Biochemist: The target is an ACT domain-containing protein from Acidithiobacillus, possibly just one domain of it. The site spans parts of its helices, strands and loops, and the binder is an antibody Fv.

Target: MDSLDCDALPEQIITLIVRDEPGTLFLISSVFSNRGISMRSIHLHEEPVLRHGLSCTRLVIRFFGEDGRKKIISRLLSRLDCVIESSVSG

Starting Fv: VH: QVQLVQSGAEVKKPGSSVKVSCKASGGTLNNLAPSWVRQAPGQGLEWMGRIFPIIGLANYAQKFQGRVTITADKSTSTAYMELSSLRSEDTAVYYCARREKSEDSGSYSFGLAVWGQGTAVTVSS VL: DIQMTQSPSSLSASVGDRVTITCRASQSINAGLSWYQQKPGKAPKLLIYAASNLQSGVPSRFSGSGSGTDFTLTITSLQPEDFATYYCQQYLKYLYTFGQGTKVEIK

Predicted starting complex, target first:
């Protein structure tokens, strides 16, 4: 009997282009916290990205979960004001 | 379609406070940061502040810092703007507004695409 | 705070005229600028975002250009419904600011 659920789950990667403004990281992390998901890593790229007249940055998030959960999280993230683009890496 | 419906007109005395509401109909305010914008008679538009309802974080224009409080009730998709220590100069129409964003339709806006109908506030002695 | 200065403050024009309104930012805002139209007694209407992107449902006679500090709204053939006040707004920085407005009046 295997009781190690997070070790049995695949690693998921979500890449975002986000606005560089106060509250951005808090909003993004709240999506994971509200669903009881620990982020394995967050990588914030230093190099700015321009989108639609906005100064943005690239954010890469890794966490354990099934494909269905990744789909839900990605949808919730993409609805946030601070998220300009979201992409799902396989 | 999302509509922003604001509370009705108010007449206030100097030194009092006013609280204006803005409710999302046909959608939600919770994912986006609604702004408050005012316009005095014959004058231009003036941005007052915004709120991220999910985390309760508000940002204010420096001119209104200390007098304005912006809050939200996530359960009702309603934002509130309260302006205290009212003066005659605060006579204006107060708007709530937000950007449009929909993953499902691909409809995006990076300006304030959705506006409430406005709330007239008159401050007179 | 980023100051937005519009010019002219008002103008008179006839139906069919080409109208140009300018907006200058006190510091670079890249292309983080929107344009609004407002008629008396009504809420503003978004025309253009990201300096040059036409909002859905806005007639193609409206166009925007510019980046950095200098921006232009152009109406290529003024129509009766275009007599209104126009505002620019920067949104690069979260402390948003509006220009003072340009009133377009019938000649």
């Amino acid at each position: 009997m295997d009781s190690l659920d997070c070790d049995a789950l695949p690693e998921q990667i979500i890449t975002l282009i986000v606005r560089d403004e106060p509250g951005t990281l808090f909003l993004i992390s709240s999506v994971f916290s509200n669903r009881g998901i620990s982020m394995r890593s967050i990588h914030l790229h230093e190099e700015p990205v321009l989108r639609h007249g906005l100064s943005c940055t690239r954010l890469v998030i890794r966490f354990f979960g099934e494909d269905g959960r990744k789909k839900i999280i990605s949808r919730l993230l993409s609805r946030l004001d601070c998220v300009i683009e979201s992409s799902v890496s396989g | 379609q999302v509509q922003l419906v604001q509370s009705g007109a108010e007449v206030k005395k100097p030194g009092s406070s006013v609280k204006v509401s803005c409710k999302a109909s046909g959608g939600t305010l919770n994912n986006l940061a609604p702004s408050w914008v005012r316009q005095a008679p014959g004058q231009g538009l003036e941005w007052m502040g915004r709120i991220f309802p999910i985390i309760g974080l508000a940002n204010y224009a420096q001119k209104f810092q200390g007098r304005v409080t912006i809050t939200a009730d996530k359960s009702t998709s309603t934002a509130y703007m309260e302006l205290s220590s009212l003066r005659s100069e605060d006579t204006a129409v107060y708007y709530c507004a937000r950007r449009e964003k929909s993953e499902d339709s691909g409809s995006y806006s990076f300006g304030l695409a959705v506006w409430g109908q406005g709330t007239a506030v008159t401050v007179s002695s | 705070d980023i100051q937005m200065t519009q010019s002219p403050s008002s103008l008179s024009a006839s139906v069919g005229d080409r109208v140009t309104i300018t907006c200058r930012a006190s510091q670079s805002i890249n292309a983080g600028l929107s344009w609004y139209q407002q008629k008396p007694g009504k809420a503003p209407k978004l025309l253009i975002y990201a300096a040059s992107n036409l909002q859905s449902g806005v007639p193609s006679r409206f166009s925007g250009s510019g980046s950095g500090t200098d921006f232009t709204l152009t109406i290529t053939s003024l129509q009766p419904e275009d007599f209104a006040t126009y505002y620019c707004q920067q949104y690069l920085k979260y402390l948003y600011t509006f220009g003072q407005g340009t009133k377009v009046e019938i000649k």

Structural biologist: All structures and outcomes here are computed, not measured. Numbering runs sequentially along each chain. Antibody residues are marked heavy-chain or light-chain, the rest are the target's, and the parent is the best design so far.

Biochemist: Heavy-chain L32 rests against D81 in a target loop, which heavy-chain A33 grazes, and light-chain Y96 hydrogen-bonds to R19. Does heavy-chain L32Y + A33Y + light-chain Y96D help or harm binding?

Structural biologist: It harms predicted binding. No reliable pose emerges, and the three substitutions can't be separated.

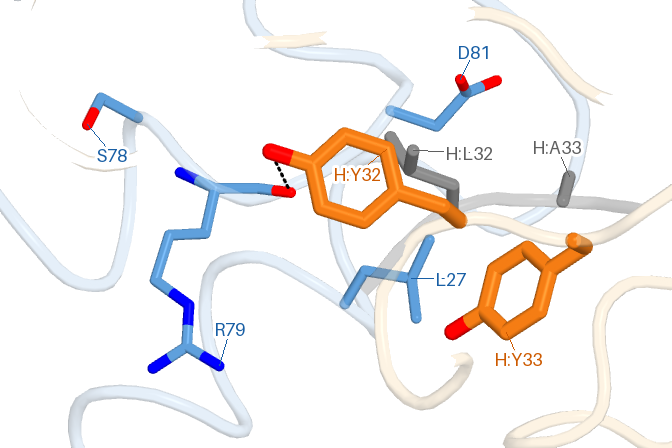
Heavy-chain L32Y + A33Y near L27, S78, R79 and D81, with old side chains gray, new ones orange and target residues blue. The close-ups each come from a single predicted structure, whose polar contacts are dashed; the text counts only contacts that most of the models share.

Biochemist: Heavy-chain L57, in CDR-H2, only brushes P22 and G23. Does L57Q make the antibody less effective?

Structural biologist: Yes, less effective in the prediction, with no dependable placement. Such light contacts hardly explain that.

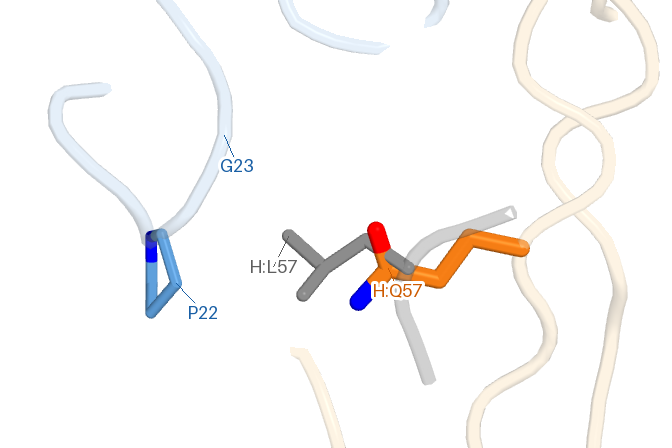
Heavy-chain L57Q beside P22 and G23.

Biochemist: Heavy-chain R99, in CDR-H3, salt-bridges D81 and hydrogen-bonds to its backbone. Which binds more strongly, R99H or the parent?

Structural biologist: The parent is predicted to, and the mutant's pose is uncertain. Histidine, shorter and mostly neutral, probably can't replace that salt bridge.

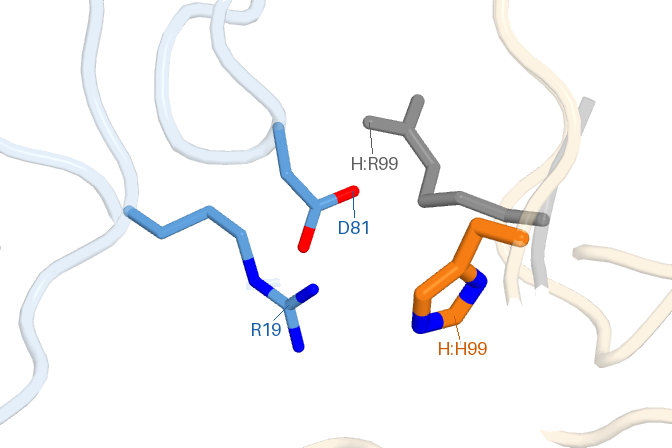
Heavy-chain R99H with R19 and D81.

Biochemist: Light-chain L92, in CDR-L3, lies against strand residues L54 and S55. Does L92D improve recognition?

Structural biologist: Yes, predicted recognition improves greatly, and this becomes the parent. The aspartate only skims R19, L54 and S55, but heavy-chain F110 now meets R19 and light-chain A31 forms a backbone hydrogen bond with G53. A negative charge near R19 plausibly helps.

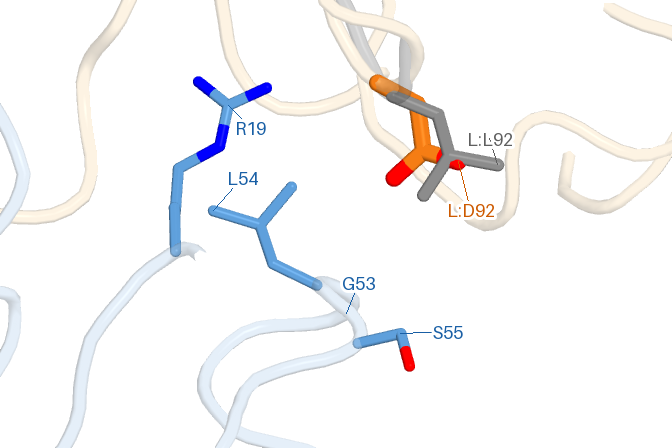
Light-chain L92D among R19, G53, L54 and S55.

Biochemist: Heavy-chain L32 touches D81, heavy-chain F52 touches helix residue L27, and light-chain Y91 contacts L54 and, through its backbone, R19. How does heavy-chain L32Y + F52Q + light-chain Y91V affect the bound state?

Structural biologist: The modelled complex is stabilised, so all three carry forward. Those contacts persist except the one with L54. Heavy-chain R50 gains a hydrogen bond to P22's backbone, and heavy-chain Y108 one to D81's. No single substitution can take the credit.

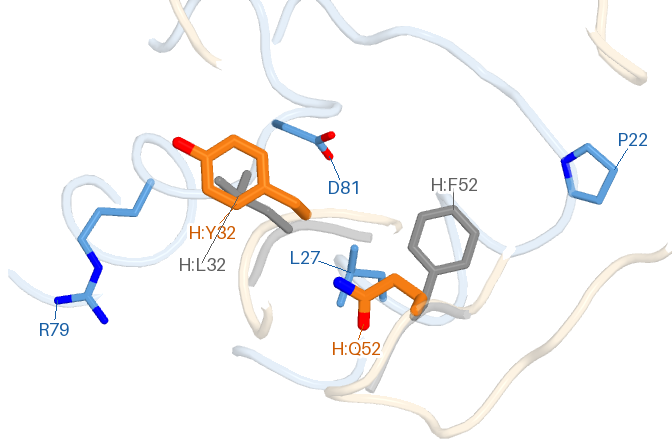
Heavy-chain L32Y + F52Q with P22, L27, R79 and D81.

Biochemist: Heavy-chain Y32 now leans on D81. Does Y32A help or harm?

Structural biologist: It harms computed binding. Alanine still reaches D81, but presumably covers it less well than the ring.

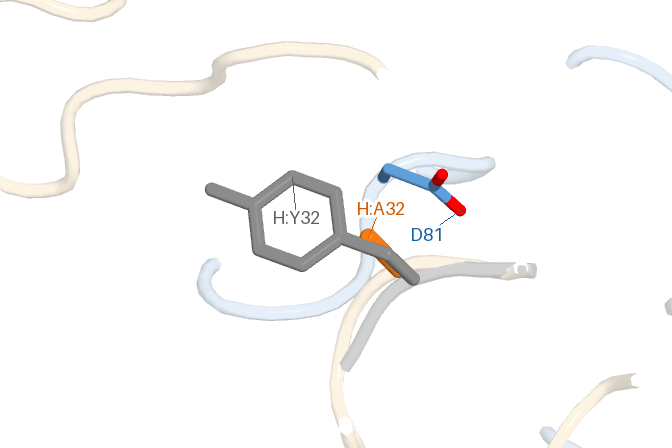
Heavy-chain Y32A next to D81.

Biochemist: Heavy-chain I54 touches L27, heavy-chain Y108 contacts D81 and I84, and light-chain A31 pairs with G53's backbone. Is heavy-chain I54K + Y108K + light-chain A31Y less effective?

Structural biologist: Yes, far less, by prediction. The L27 and G53 contacts survive. Heavy-chain K108 leaves D81 and hydrogen-bonds to the backbone of S78, L80 and V83, while heavy-chain K101 loses its bonds to the latter two. The lysines may compete, and a charge beside greasy L27 could also cost, but neither effect is isolated.

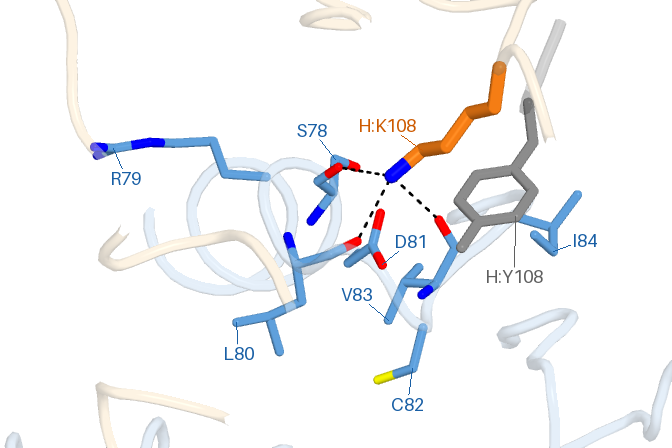
Heavy-chain Y108K along the target stretch from S78 to I84.

Biochemist: Light-chain A31, in CDR-L1, nestles against G53 with that backbone bond. How does A31I alone rank against the parent?

Structural biologist: The parent is expected to bind more strongly. Isoleucine touches G53 but loses the bond, and light-chain D92 and heavy-chain Y108 lose theirs to S55 and D81. Tyrosine kept the G53 bond, so branching near the backbone may matter more than size.

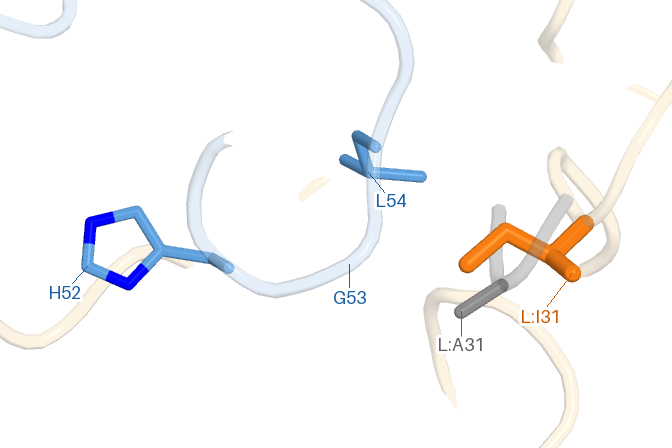
Light-chain A31I with H52, G53 and L54.

Biochemist: Heavy-chain Q52 sits against L27. Does Q52W improve recognition?

Structural biologist: No, modelled recognition worsens. Tryptophan keeps L27 and adds D81 and C82, but heavy-chain Y108 stops packing against D81. The large ring may crowd its neighbours.

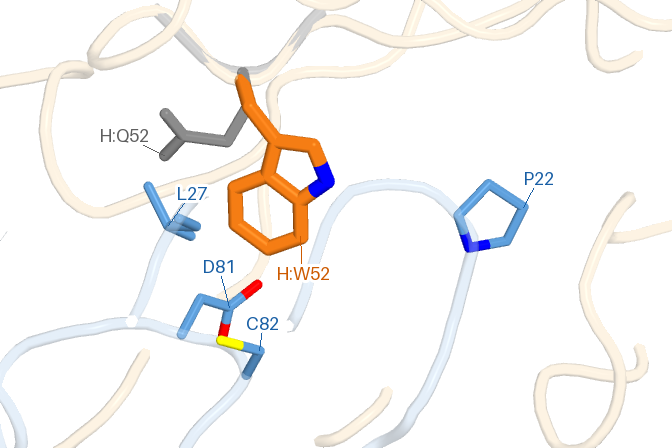
Heavy-chain Q52W with P22, L27, D81 and C82.

Biochemist: Light-chain A50, in CDR-L2, is just within reach of H52 and L54. What does A50T do to the bound state?

Structural biologist: It is essentially unaltered in the prediction, and alanine stays. Threonine fits more closely against both, apparently without benefit.

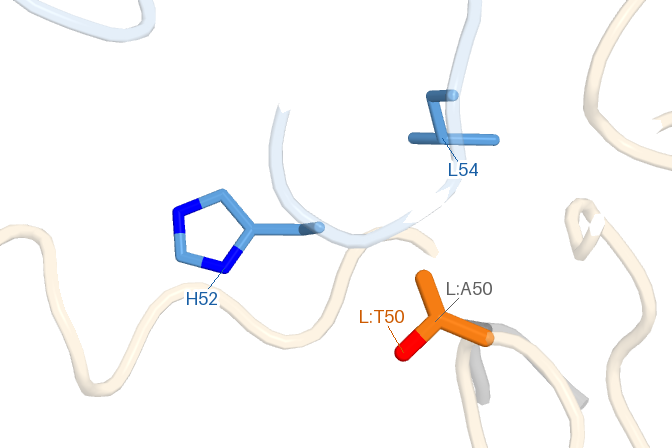
Light-chain A50T beside H52 and L54.

Biochemist: Heavy-chain Y32 covers D81, heavy-chain R50 salt-bridges E21 and bonds to P22's backbone, and light-chain Y96 hydrogen-bonds to E21. Does heavy-chain Y32K + R50F + light-chain Y96T help or harm?

Structural biologist: It harms predicted binding badly, leaving no trustworthy pose. Removing two partners of E21 is a plausible cause, though the lysine may contribute.

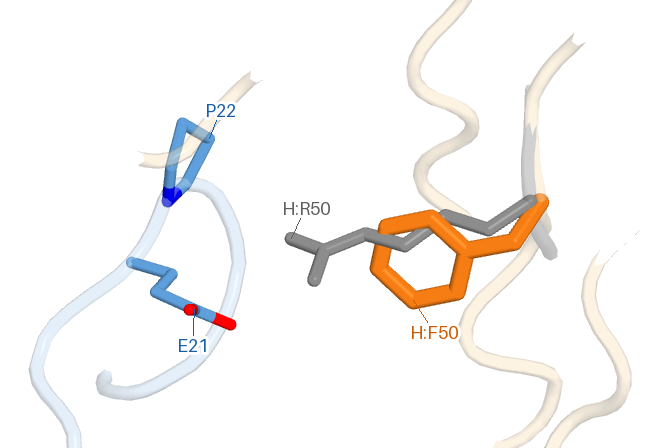
Heavy-chain R50F overlaid on the parent's pose, with E21 and P22.

Biochemist: In the current parent, light-chain D92 salt-bridges R19 and makes hydrogen bonds to R19 and S55's backbone. Is the reversion D92L less effective?

Structural biologist: Yes, it is predicted to be. Leucine rests on L54 and makes none of those bonds, which supports the idea that this spot prefers an acid.

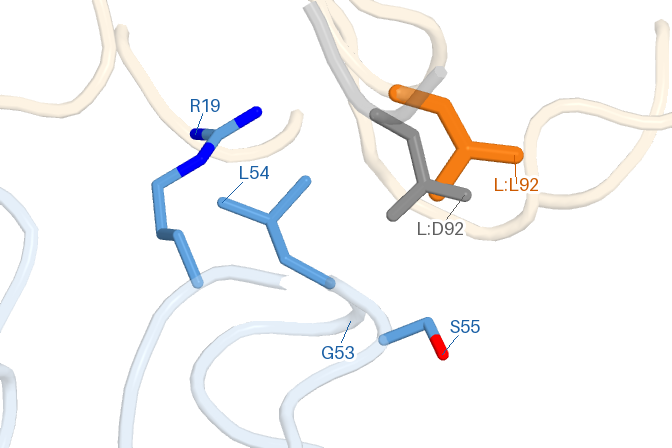
Light-chain D92L among R19, G53, L54 and S55.

Biochemist: Heavy-chain R99 retains its salt bridge to D81. Which is stronger, R99Y or the parent?

Structural biologist: The parent, by a wide computed margin, and the mutant can't be placed reliably. As with histidine, losing the long, positive side chain is the likely problem.

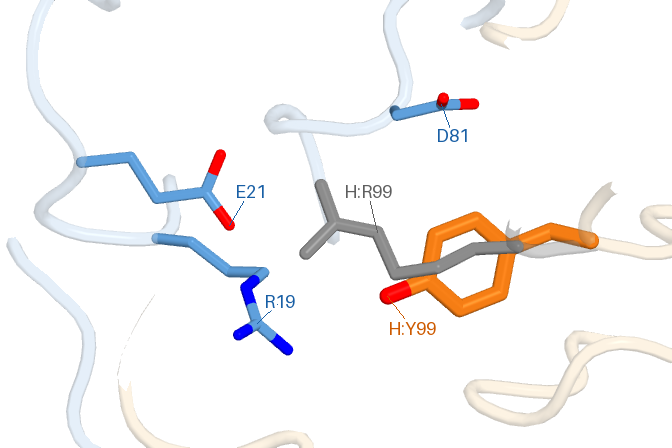
Heavy-chain R99Y with R19, E21 and D81.

Biochemist: Heavy-chain Y108 lies against D81 and I84 and hydrogen-bonds to D81's backbone. Does Y108F improve recognition?

Structural biologist: No, predicted recognition is about the same, so tyrosine stays. Phenylalanine gives up D81 and settles against H52 and I84. The hydroxyl seems dispensable, perhaps because the new packing compensates.

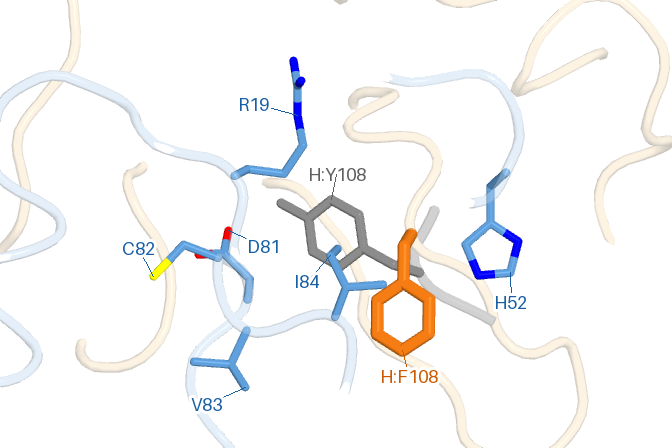
Heavy-chain Y108F with R19, H52 and D81 through I84.

Biochemist: Light-chain Y94, in CDR-L3, rests on P22. How does Y94F affect the bound state?

Structural biologist: The computed complex is stabilised, and this becomes the parent. The ring stays on P22, while light-chain D92 gains another hydrogen bond to S55. Proline's nonpolar ring may favor a partner without a hydroxyl, though that doesn't explain the new bond.

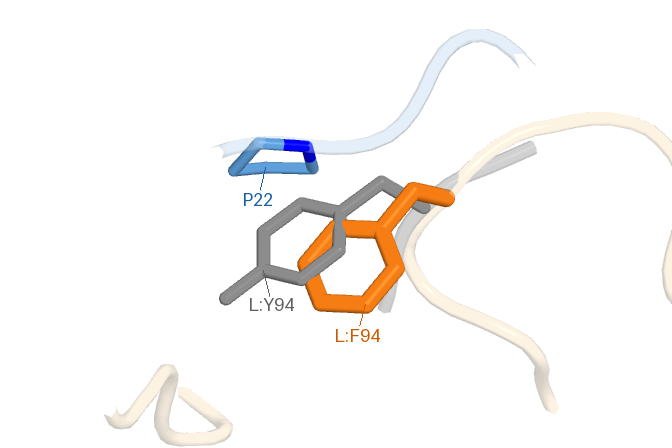
Light-chain Y94F against P22.

Biochemist: Which design is best overall?

Structural biologist: That last mutant, carrying heavy-chain L32Y + F52Q and light-chain Y91V + L92D + Y94F. It is predicted to bind far better than the start, with a confidently modelled interface.

Final Fv: VH: QVQLVQSGAEVKKPGSSVKVSCKASGGTLNNYAPSWVRQAPGQGLEWMGRIQPIIGLANYAQKFQGRVTITADKSTSTAYMELSSLRSEDTAVYYCARREKSEDSGSYSFGLAVWGQGTAVTVSS VL: DIQMTQSPSSLSASVGDRVTITCRASQSINAGLSWYQQKPGKAPKLLIYAASNLQSGVPSRFSGSGSGTDFTLTITSLQPEDFATYYCQQVDKFLYTFGQGTKVEIK

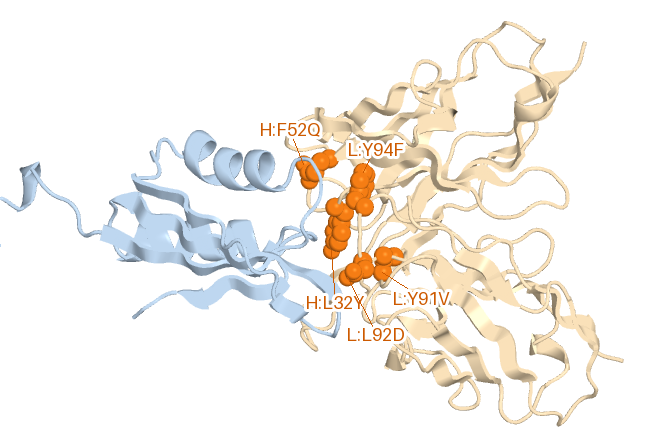
The final complex, with the target pale blue, the antibody pale orange and side chains that differ from the start as orange spheres.

Biochemist: So what does this target want from a binder?

Structural biologist: The predictions favor matching its charges. That means arginine at heavy-chain 99 for D81 and E21, and aspartate at light-chain 92 near R19 and S55. Heavy-chain R50 and light-chain Y96 also hold E21, and heavy-chain K101 bonds to the backbone of S78, L80 and V83, though none was changed alone.

Around these, they favor phenylalanine at light-chain 94 on P22, tyrosine over alanine at heavy-chain 32, either tyrosine or phenylalanine at heavy-chain 108, and alanine at light-chain 31 against G53. Heavy-chain I54 and I55 supply nonpolar cover for L27.

They disfavor replacing heavy-chain R99, glutamine at heavy-chain 57, tryptophan at heavy-chain 52, isoleucine at light-chain 31 and leucine at light-chain 92. Extra contact alone brings no predicted gain here, so preserve the charge pairs and backbone hydrogen bonds before adding bulk.